# Reading an antibody interface on a Nudix hydrolase domain

The target is a Nudix hydrolase domain-containing protein from the Terrabacteria group: MEVKFYSLSDETRVSCRDMNYGRPFSCQTVEEQVLKFAVIISRADGKWVFCKHKDRNTYEVPGGHREENESILETAKRELYEETGAIEYDLRPVCVYSVIGRTRVNQTGEETFGMLYYAEIRKFEQELYSEIEKVELFEELPEAWTYPDIQPLLIREYLRREARY

The starting binder is an antibody Fv: VH: QVQLVQSGAEVKKPGASVKVSCKAFGYTSTTHISHWVRQAPGQGLEWVGWINVHKGYSRYAQKFQGRVTMTRDTSISTAYMELSRLRSDDTAVYYCARFSILISPTAFYYWGQGTMVTVSS VL: DIQMTQSPSSVSASVGDRVTIACQASQSIESPLNWYQQRPGKAPQLLIYKASNLHSGVPSRFSGSGSGTDFTLTINSLQPEDFATYYCQQMLDRPITFGGGTKLEIK

This is the structural model for those sequences.
């Protein structure tokens, strides 16, 4: 399992990024149409927002797959609403990322690309419209993860980018 | 622009079942939650429940729990509401309705034309 | 359940009049309060969402106000096409509930 991170440029296009703090690396452009999923690192009232699936005892960051004829931003808004009930929030892109290896959401194991978002949520409705049983707010990140090889790395990269500014 | 087109009027006897369809045109993934609302003749509006037409999850108002089933067929962009063990007080116009996450998820922007279901002996 | 109480149940008015319709919730709902217009034989149509925001294409003679439990729809200078039934609705909690309706009739 490998997770790679890419810089944003010109809205949804990916450009060269600094990997390993200033070491040269190959530049890659990723068009929006290849982005298969959105993941939305979310906070509300100074706490982390996580989702518990009905059939699991683990937590995951809100997100899901892009549907046909849907922009990646539309995917992020839809999944955020369906999984958390968020009705007022600020939403911004953080970076493109890719995953290599077989996962629950990538059964072929080939490299797939997603958009990482950040959301600051101000208001929730109480109804959830998907496989998520409940939303839970954590002061500190949970220990039991649905995607332990991926999502902690997404949080770490978000925090790394936040610290630079 | 999303358009919702419902199946035609139905006349049923008490104890029967009815299945109303709602087909979506002008596709947008941000309108996947199909709500159902009914209106008895001369009466107000009553929420029945919702279905996520993509993922298949649903929730029903407690009043209808055990008598209503909502399903979908994603290949034809159609949601269904089936109401069983019909009674005369189930006589109503049944609407499908959807919100838009892109505009605001707090209101029904799109309504079907309604399906009259008449339950009489 | 959140109960929505509308008043009056009917209003008789003339073209050009100002009409006010009240909606009261059994508990505070803050912002997800909507107003719909329903003409005879037609589906409801959204007028106002989040208490005070006009839906696209709705004439500026319509306005909504209120917060918490008390909400108002106002129609300034009634037009012939405004004679219909009006419903308030909360969408904060489930079941989704509507007011009983206010029928606006021509005098």
């Amino acid at each position: 399992m490998e997770v790679k991170f890419y810089s944003l440029s010109d809205e949804t296009r990916v450009s060269c990024r600094d990997m390993n703090y200033g070491r040269p690396f190959s530049c890659q452009t990723v068009e929006e149409q290849v982005l298969k999923f959105a993941v939305i690192i979310s906070r509300a009232d100074g706490k982390w927002v996580f989702c518990k699936h009905k059939d699991r005892n683990t937590y995951e960051v809100p997100g899901g797959h892009r549907e046909e004829n849907e922009s990646i931003l539309e995917t992020a808004k839809r999944e955020l609403y369906e999984e958390t009930g968020a009705i007022e929030y600020d939403l911004r892109p953080v970076c493109v990322y890719s995953v290599i290896g077989r996962t629950r959401v990538n059964q072929t194991g080939e490299e797939t690309f997603g958009m990482l978002y950040y959301a600051e949520i101000r208001k929730f409705e109480q109804e959830l419209y998907s496989e998520i049983e409940k939303v839970e707010l954590f002061e500190e990140l949970p220990e039991a993860w649905t995607y332990p090889d991926i999502q902690p790395l997404l949080i770490r990269e978000y925090l790394r980018r936040e610290a630079r500014y | 622009q999303v358009q919702l087109v419902q199946s035609g009027a139905e006349v049923k006897k008490p104890g029967a079942s009815v299945k109303v369809s709602c087909k979506a045109f002008g596709y947008t993934s941000t309108t996947h939650i199909s709500h159902w609302v009914r209106q008895a003749p001369g009466q107000g509006l009553e929420w029945v429940g919702w279905i996520n037409v993509h993922k298949g999850y649903s929730r029903y108002a407690q009043k209808f729990q055990g008598r209503v089933t909502m399903t979908r067929d994603t290949s034809i962009s159609t949601a269904y509401m089936e109401l069983s063990r019909l009674r005369s007080d189930d006589t109503a116009v049944y609407y499908c309705a959807r919100f838009s996450i892109l505009i605001s998820p707090t209101a029904f922007y799109y309504w079907g034309q309604g399906t009259m279901v008449t339950v009489s002996s | 359940d959140i109960q929505m109480t509308q008043s009056p149940s009917s209003v008789s008015a003339s073209v050009g009049d100002r009409v006010t319709i009240a909606c009261q919730a059994s508990q505070s709902i803050e912002s997800p309060l909507n107003w719909y217009q329903q003409r005879p034989g037609k589906a409801p149509q959204l007028l106002i969402y989040k208490a005070s925001n006009l839906h696209s294409g709705v004439p500026s003679r319509f306005s909504g106000s209120g917060s918490g439990t008390d909400f108002t729809l106002t129609i300034n200078s009634l037009q012939p096409e405004d004679f219909a039934t009006y419903y308030c609705q909360q969408m904060l909690d489930r079941p989704i509930t509507f007011g009983g309706g206010t029928k606006l009739e021509i005098k």

The site is rich in glutamate. It spans a helix (Glu74 to Glu83), strand residues Ile87, Glu88 and Lys123, loop residues Glu67 and Glu70, and a loop running from Glu125 to Glu131.

Binder residues are marked HC (heavy chain) or LC (light chain), unmarked residues are the target's, and numbering is sequential along each chain. Every structure and binding outcome here comes from computation, not experiment.

## 1. HC p.Ile33Ala

HC Ile33, in CDR-H1, rests against target Tyr129. With alanine, computed binding goes down sharply. The variant has no reliable pose, but a methyl group is probably too short to support the ring.

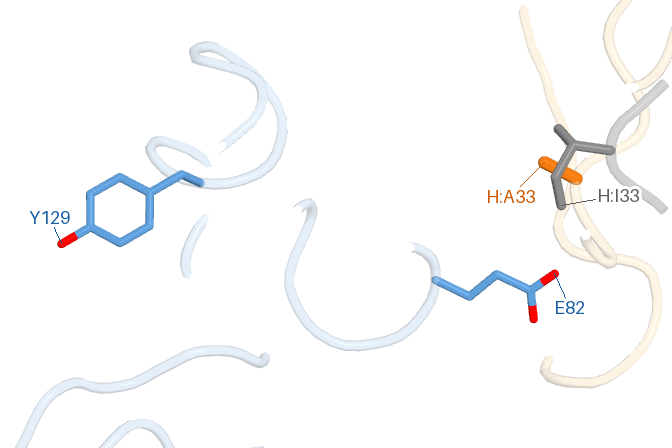
HC p.Ile33Ala, with the old side chain gray, the new one orange, and target Glu82 and Tyr129 blue. Dashes in these pictures mark polar contacts in a single prediction; the text follows the consensus of the predictions, so the two can differ.

## 2. HC p.Tyr27Thr, HC p.His32Trp and HC p.Tyr57His

In CDR-H1, HC Tyr27 touches Asn69 and HC His32 touches Glu67; in CDR-H2, HC Tyr57 lies against Ser130 and Glu131. The variant ranks far lower than the start. Its placement is uncertain, and no single mutation can be blamed.

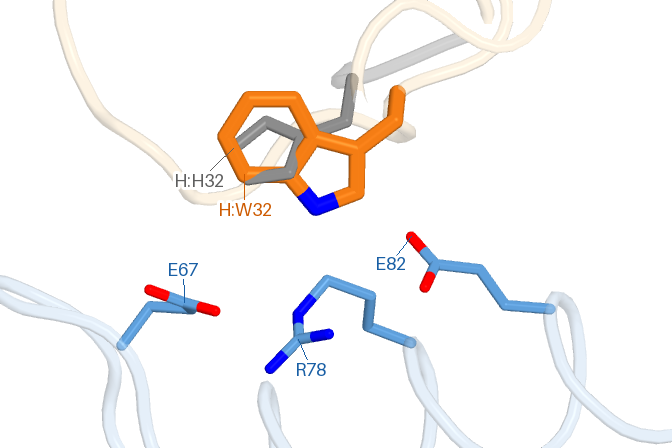
HC p.His32Trp with target Glu67, Arg78 and Glu82.

## 3. HC p.Lys55Tyr

HC Lys55, in CDR-H2, forms salt bridges with Glu79, Glu82 and Glu131, though it also sits near the like charge of Arg78. Predicted binding is much weaker with tyrosine. No dependable structure emerges, but this acidic cluster likely favors a positive partner.

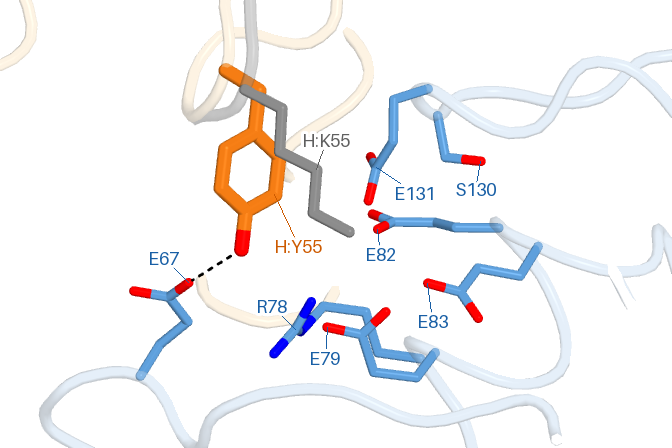
HC p.Lys55Tyr with target Arg78, Glu79, Glu82 and Glu131.

## 4. HC p.Tyr57Asp

Aspartate replaces the HC Tyr57 ring that covers Ser130 and Glu131. The result is a poorer predicted binder than the start. Its contacts are unresolved; repulsion from Glu131 is one possible cause.

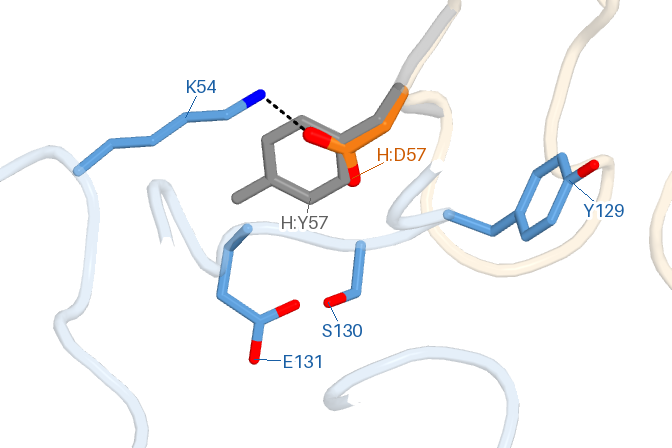
HC p.Tyr57Asp with target Ser130 and Glu131.

## 5. HC p.Tyr57Gly

Glycine leaves the same position with no side chain facing Ser130 and Glu131. Computed binding drops steeply, so the start remains the best design so far. Without a trustworthy pose, lost packing and a looser backbone are only plausible explanations.

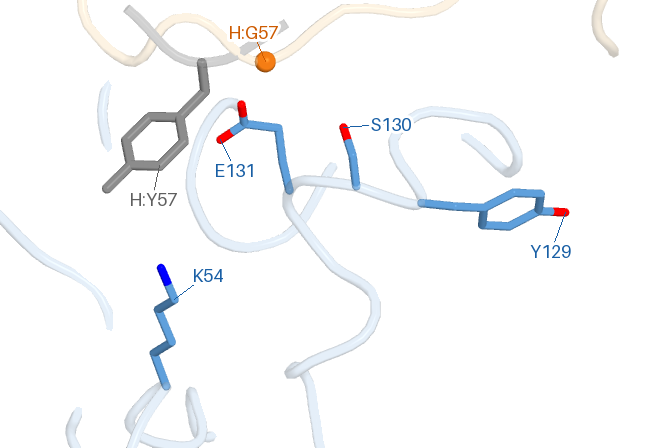
HC p.Tyr57Gly with target Ser130 and Glu131.

## 6. HC p.His32Ala

HC His32 leans on Glu67. The alanine variant ranks higher and becomes the best design so far.

Alanine makes no lasting target contact. Elsewhere, HC His35 meets Tyr129 and LC Asp93 meets Gln126, while contacts with Glu70, Lys77 and Ile87 are lost. Removing the imidazole may let the Fv settle more favorably against the Tyr129 loop.

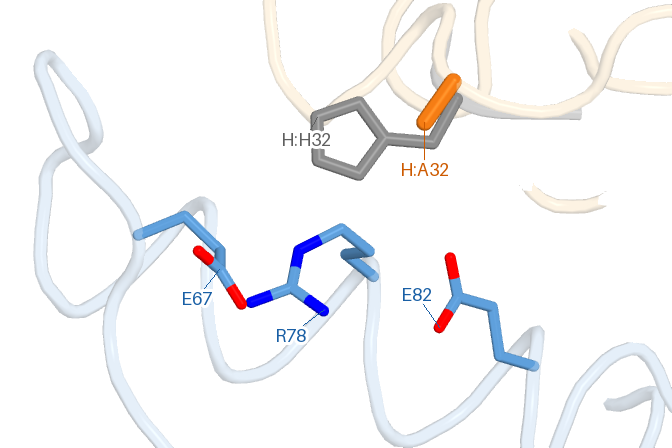
HC p.His32Ala with target Glu67, Arg78 and Glu82.

## 7. HC p.Trp50Asn

HC Trp50, in CDR-H2, hydrogen-bonds to Glu127 and spreads across Glu127, Leu128 and Tyr129. Asparagine gives weaker predicted binding and is not kept.

It hydrogen-bonds to Tyr129, but among other shifts HC His35 leaves that ring and HC Lys55 loses its bridge to Glu79. A small amide apparently cannot replace the broad indole surface.

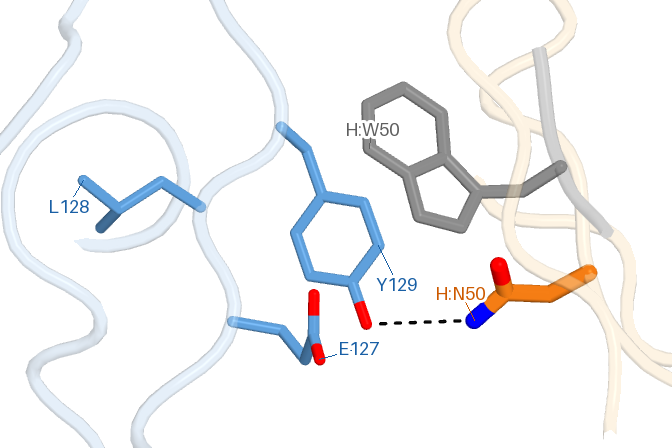
HC p.Trp50Asn with target Glu127, Leu128 and Tyr129.

## 8. HC p.Thr106Ser

In the best design so far, HC Thr106 of CDR-H3 has no consistent target partner. Computed binding goes up with serine, which is carried forward. The new residue hydrogen-bonds to Glu125, perhaps because its hydroxyl turns more freely without the neighboring methyl.

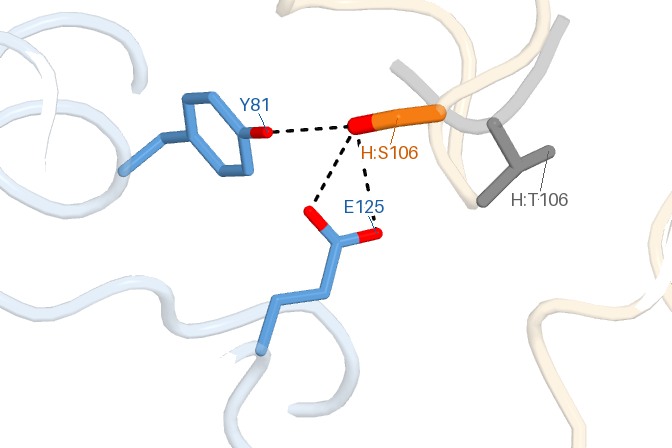
HC p.Thr106Ser with target Tyr81 and Glu125.

## 9. HC p.Ile101Val

HC Ile101, in CDR-H3, sits on the helix at Arg78, Tyr81 and Glu82. The ranking is essentially unchanged, and isoleucine stays. Valine still reaches Arg78 and Tyr81, suggesting that they supply the useful packing.

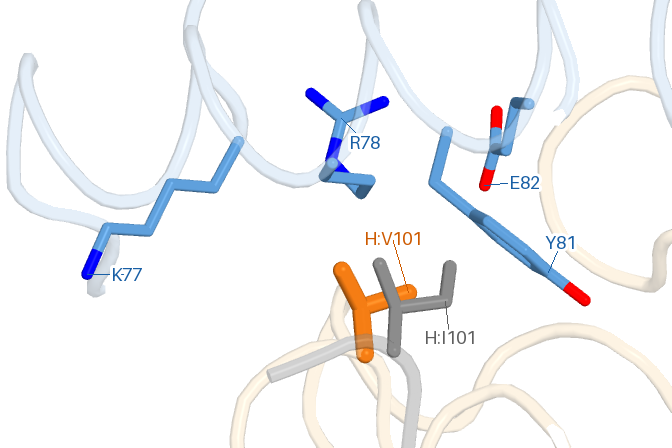
HC p.Ile101Val with target Arg78, Tyr81 and Glu82.

## 10. LC p.Arg94Ser

LC Arg94, in CDR-L3, hydrogen-bonds to the Gln126 backbone and lies against Glu127, forming a salt bridge. Predicted binding is about the same with serine, so arginine is retained.

Serine only grazes Glu127, and LC Asp93 now lies near that like charge. The contacts do not explain why this costs so little.

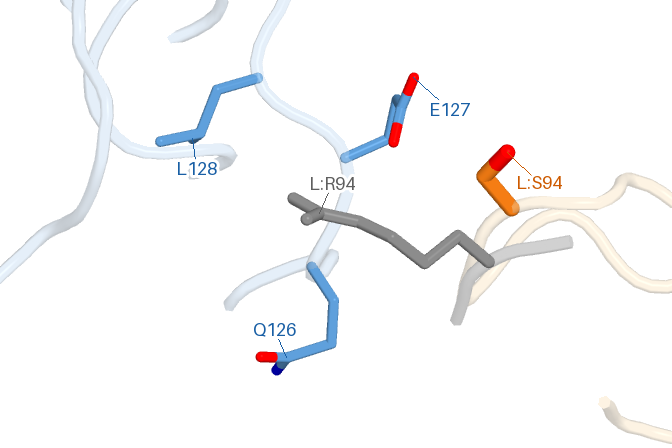
LC p.Arg94Ser with target Gln126, Glu127 and Leu128.

## 11. HC p.Tyr57Lys

Lysine brings a positive charge to where HC Tyr57 meets Ser130 and Glu131. This variant is a far poorer predicted binder and is set aside.

Lysine hydrogen-bonds to the Leu128 and Ser130 backbones and touches Tyr129 and Ser130. However, HC Lys55 loses Glu131, HC Trp50 loses Leu128 and HC His35 loses Tyr129. Disturbing these neighbors probably outweighs the new bonds.

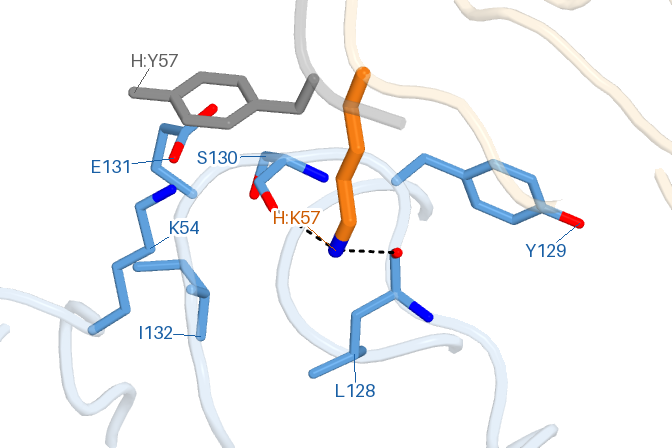
HC p.Tyr57Lys with target Leu128, Tyr129, Ser130 and Glu131.

## 12. LC p.Asp93Tyr

LC Asp93, in CDR-L3, contacts Gln126. With tyrosine, predicted binding is stronger, and the mutation is kept.

Tyrosine also contacts Gln126, while LC Leu92 gains Glu125 and the LC Arg94 backbone hydrogen-bonds to Gln126. A broader packing surface may help, as may removing negative charge beside an acidic loop.

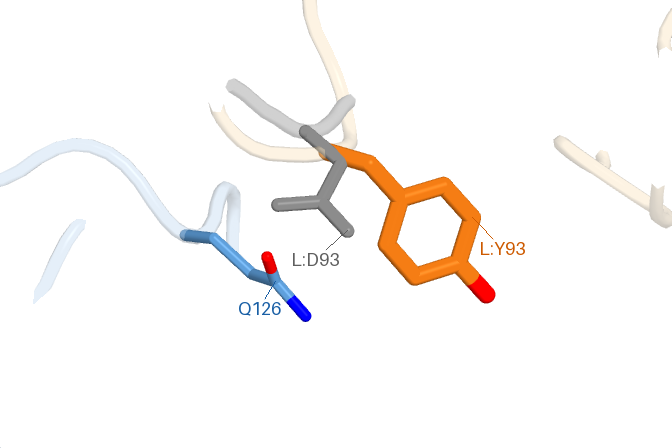
LC p.Asp93Tyr with target Gln126.

## 13. HC p.Ile33Leu

HC Ile33, still against Tyr129, is exchanged for its isomer. Computed binding holds roughly level, and isoleucine remains.

Leucine touches Tyr81 as well as Tyr129, but HC Phe99 loses Tyr129 and light-chain contacts with Lys123 and Glu125 lapse. Taken with the alanine variant, this suggests that hydrophobic bulk matters more than branching.

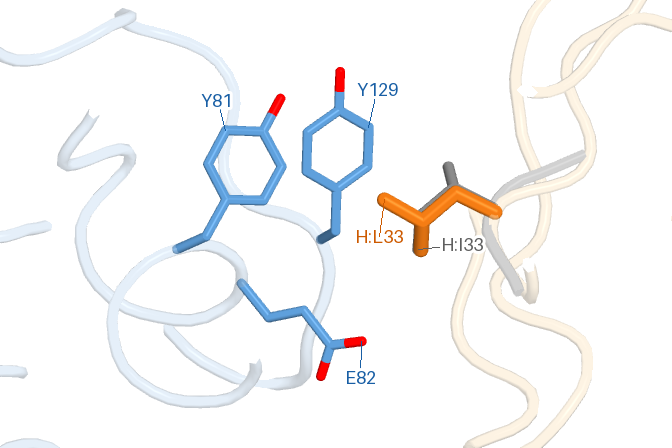
HC p.Ile33Leu with target Tyr81, Glu82 and Tyr129.

## 14. HC p.Asn52Ser

HC Asn52, in CDR-H2, hydrogen-bonds to Glu82 and the Tyr129 backbone. The serine variant ranks much lower and is dropped.

Serine finds no stable partner, HC Trp50 loses Leu128, and LC Tyr93 loses Gln126. The longer amide seems necessary to link the target's helix and loop.

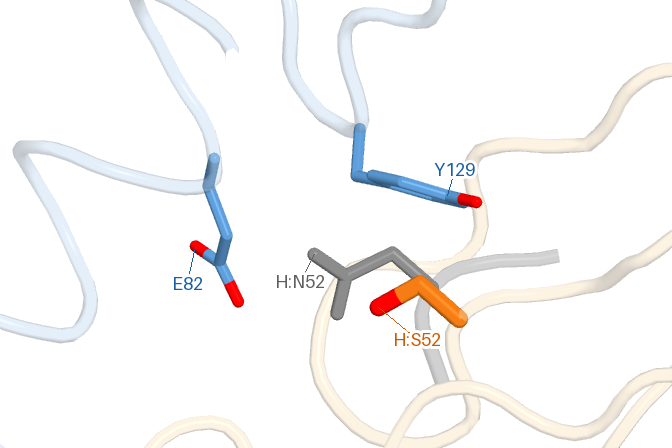
HC p.Asn52Ser with target Glu82 and Tyr129.

## 15. HC p.Ala32Ser, HC p.Tyr57Ala and LC p.Pro32Tyr

HC Ala32 has no persistent contact, HC Tyr57 covers Ser130 and Glu131, and LC Pro32 in CDR-L1 just brushes Glu125. Together, the mutations give a better predicted binder, and all are kept.

HC Ser32 hydrogen-bonds to Glu82, and HC Ala57 still touches Ser130. LC Tyr32 lies against Ile87 and Lys123 and hydrogen-bonds to Glu88. Further hydrogen bonds join HC His35 to Tyr129, HC Ser104 to the Ile87 backbone and HC Ser106 to Tyr81, while some contacts with Glu74, Tyr81 and Lys123 disappear.

Better coverage of the strands may contribute, but no mutation is isolated. Alanine at HC 57 could be helpful, neutral or a cost that the others offset.

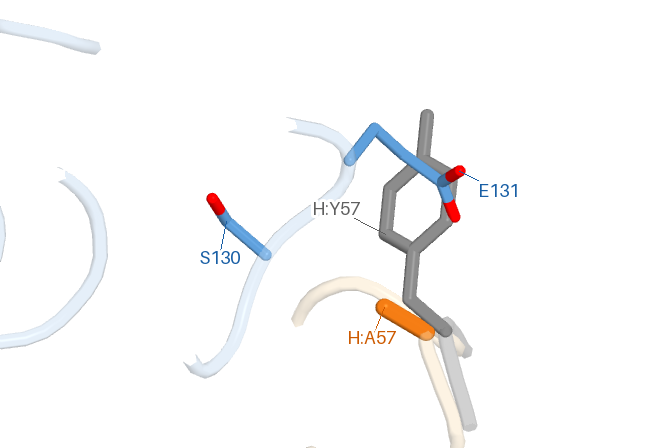
HC p.Tyr57Ala with target Ser130 and Glu131.

## What the target wants from a binder

Variant 15 is the best overall and ranks far higher than the start. Relative to the start, it carries HC p.His32Ser, HC p.Tyr57Ala, HC p.Thr106Ser, LC p.Pro32Tyr and LC p.Asp93Tyr.

Its sequence is: VH: QVQLVQSGAEVKKPGASVKVSCKAFGYTSTTSISHWVRQAPGQGLEWVGWINVHKGASRYAQKFQGRVTMTRDTSISTAYMELSRLRSDDTAVYYCARFSILISPSAFYYWGQGTMVTVSS VL: DIQMTQSPSSVSASVGDRVTIACQASQSIESYLNWYQQRPGKAPQLLIYKASNLHSGVPSRFSGSGSGTDFTLTINSLQPEDFATYYCQQMLYRPITFGGGTKLEIK

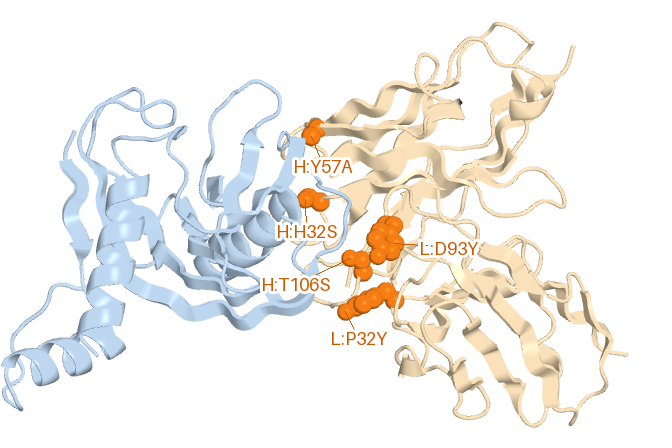
The final complex, with the target pale blue, the binder pale orange and side chains that differ from the start as orange spheres.

The predictions favor a heavy-chain core around target Tyr129 and Glu82: isoleucine or leucine at HC 33, a broad aromatic at HC 50, a bridging amide at HC 52 and a positive charge at HC 55. Shrinking the first three, or exchanging the lysine for tyrosine, weakens predicted binding.

Around this core, they favor a small residue at HC 32, serine at HC 106 facing Glu125, and tyrosine at LC 93. Tyrosine at LC 32 and alanine at HC 57 are supported only in combination with HC Ser32. HC 101 tolerates valine, and LC 94 tolerates serine.

The predictions argue against aspartate, lysine and glycine at HC 57. Even on this acidic site, positive charge appears useful only where it fits without displacing its neighbors.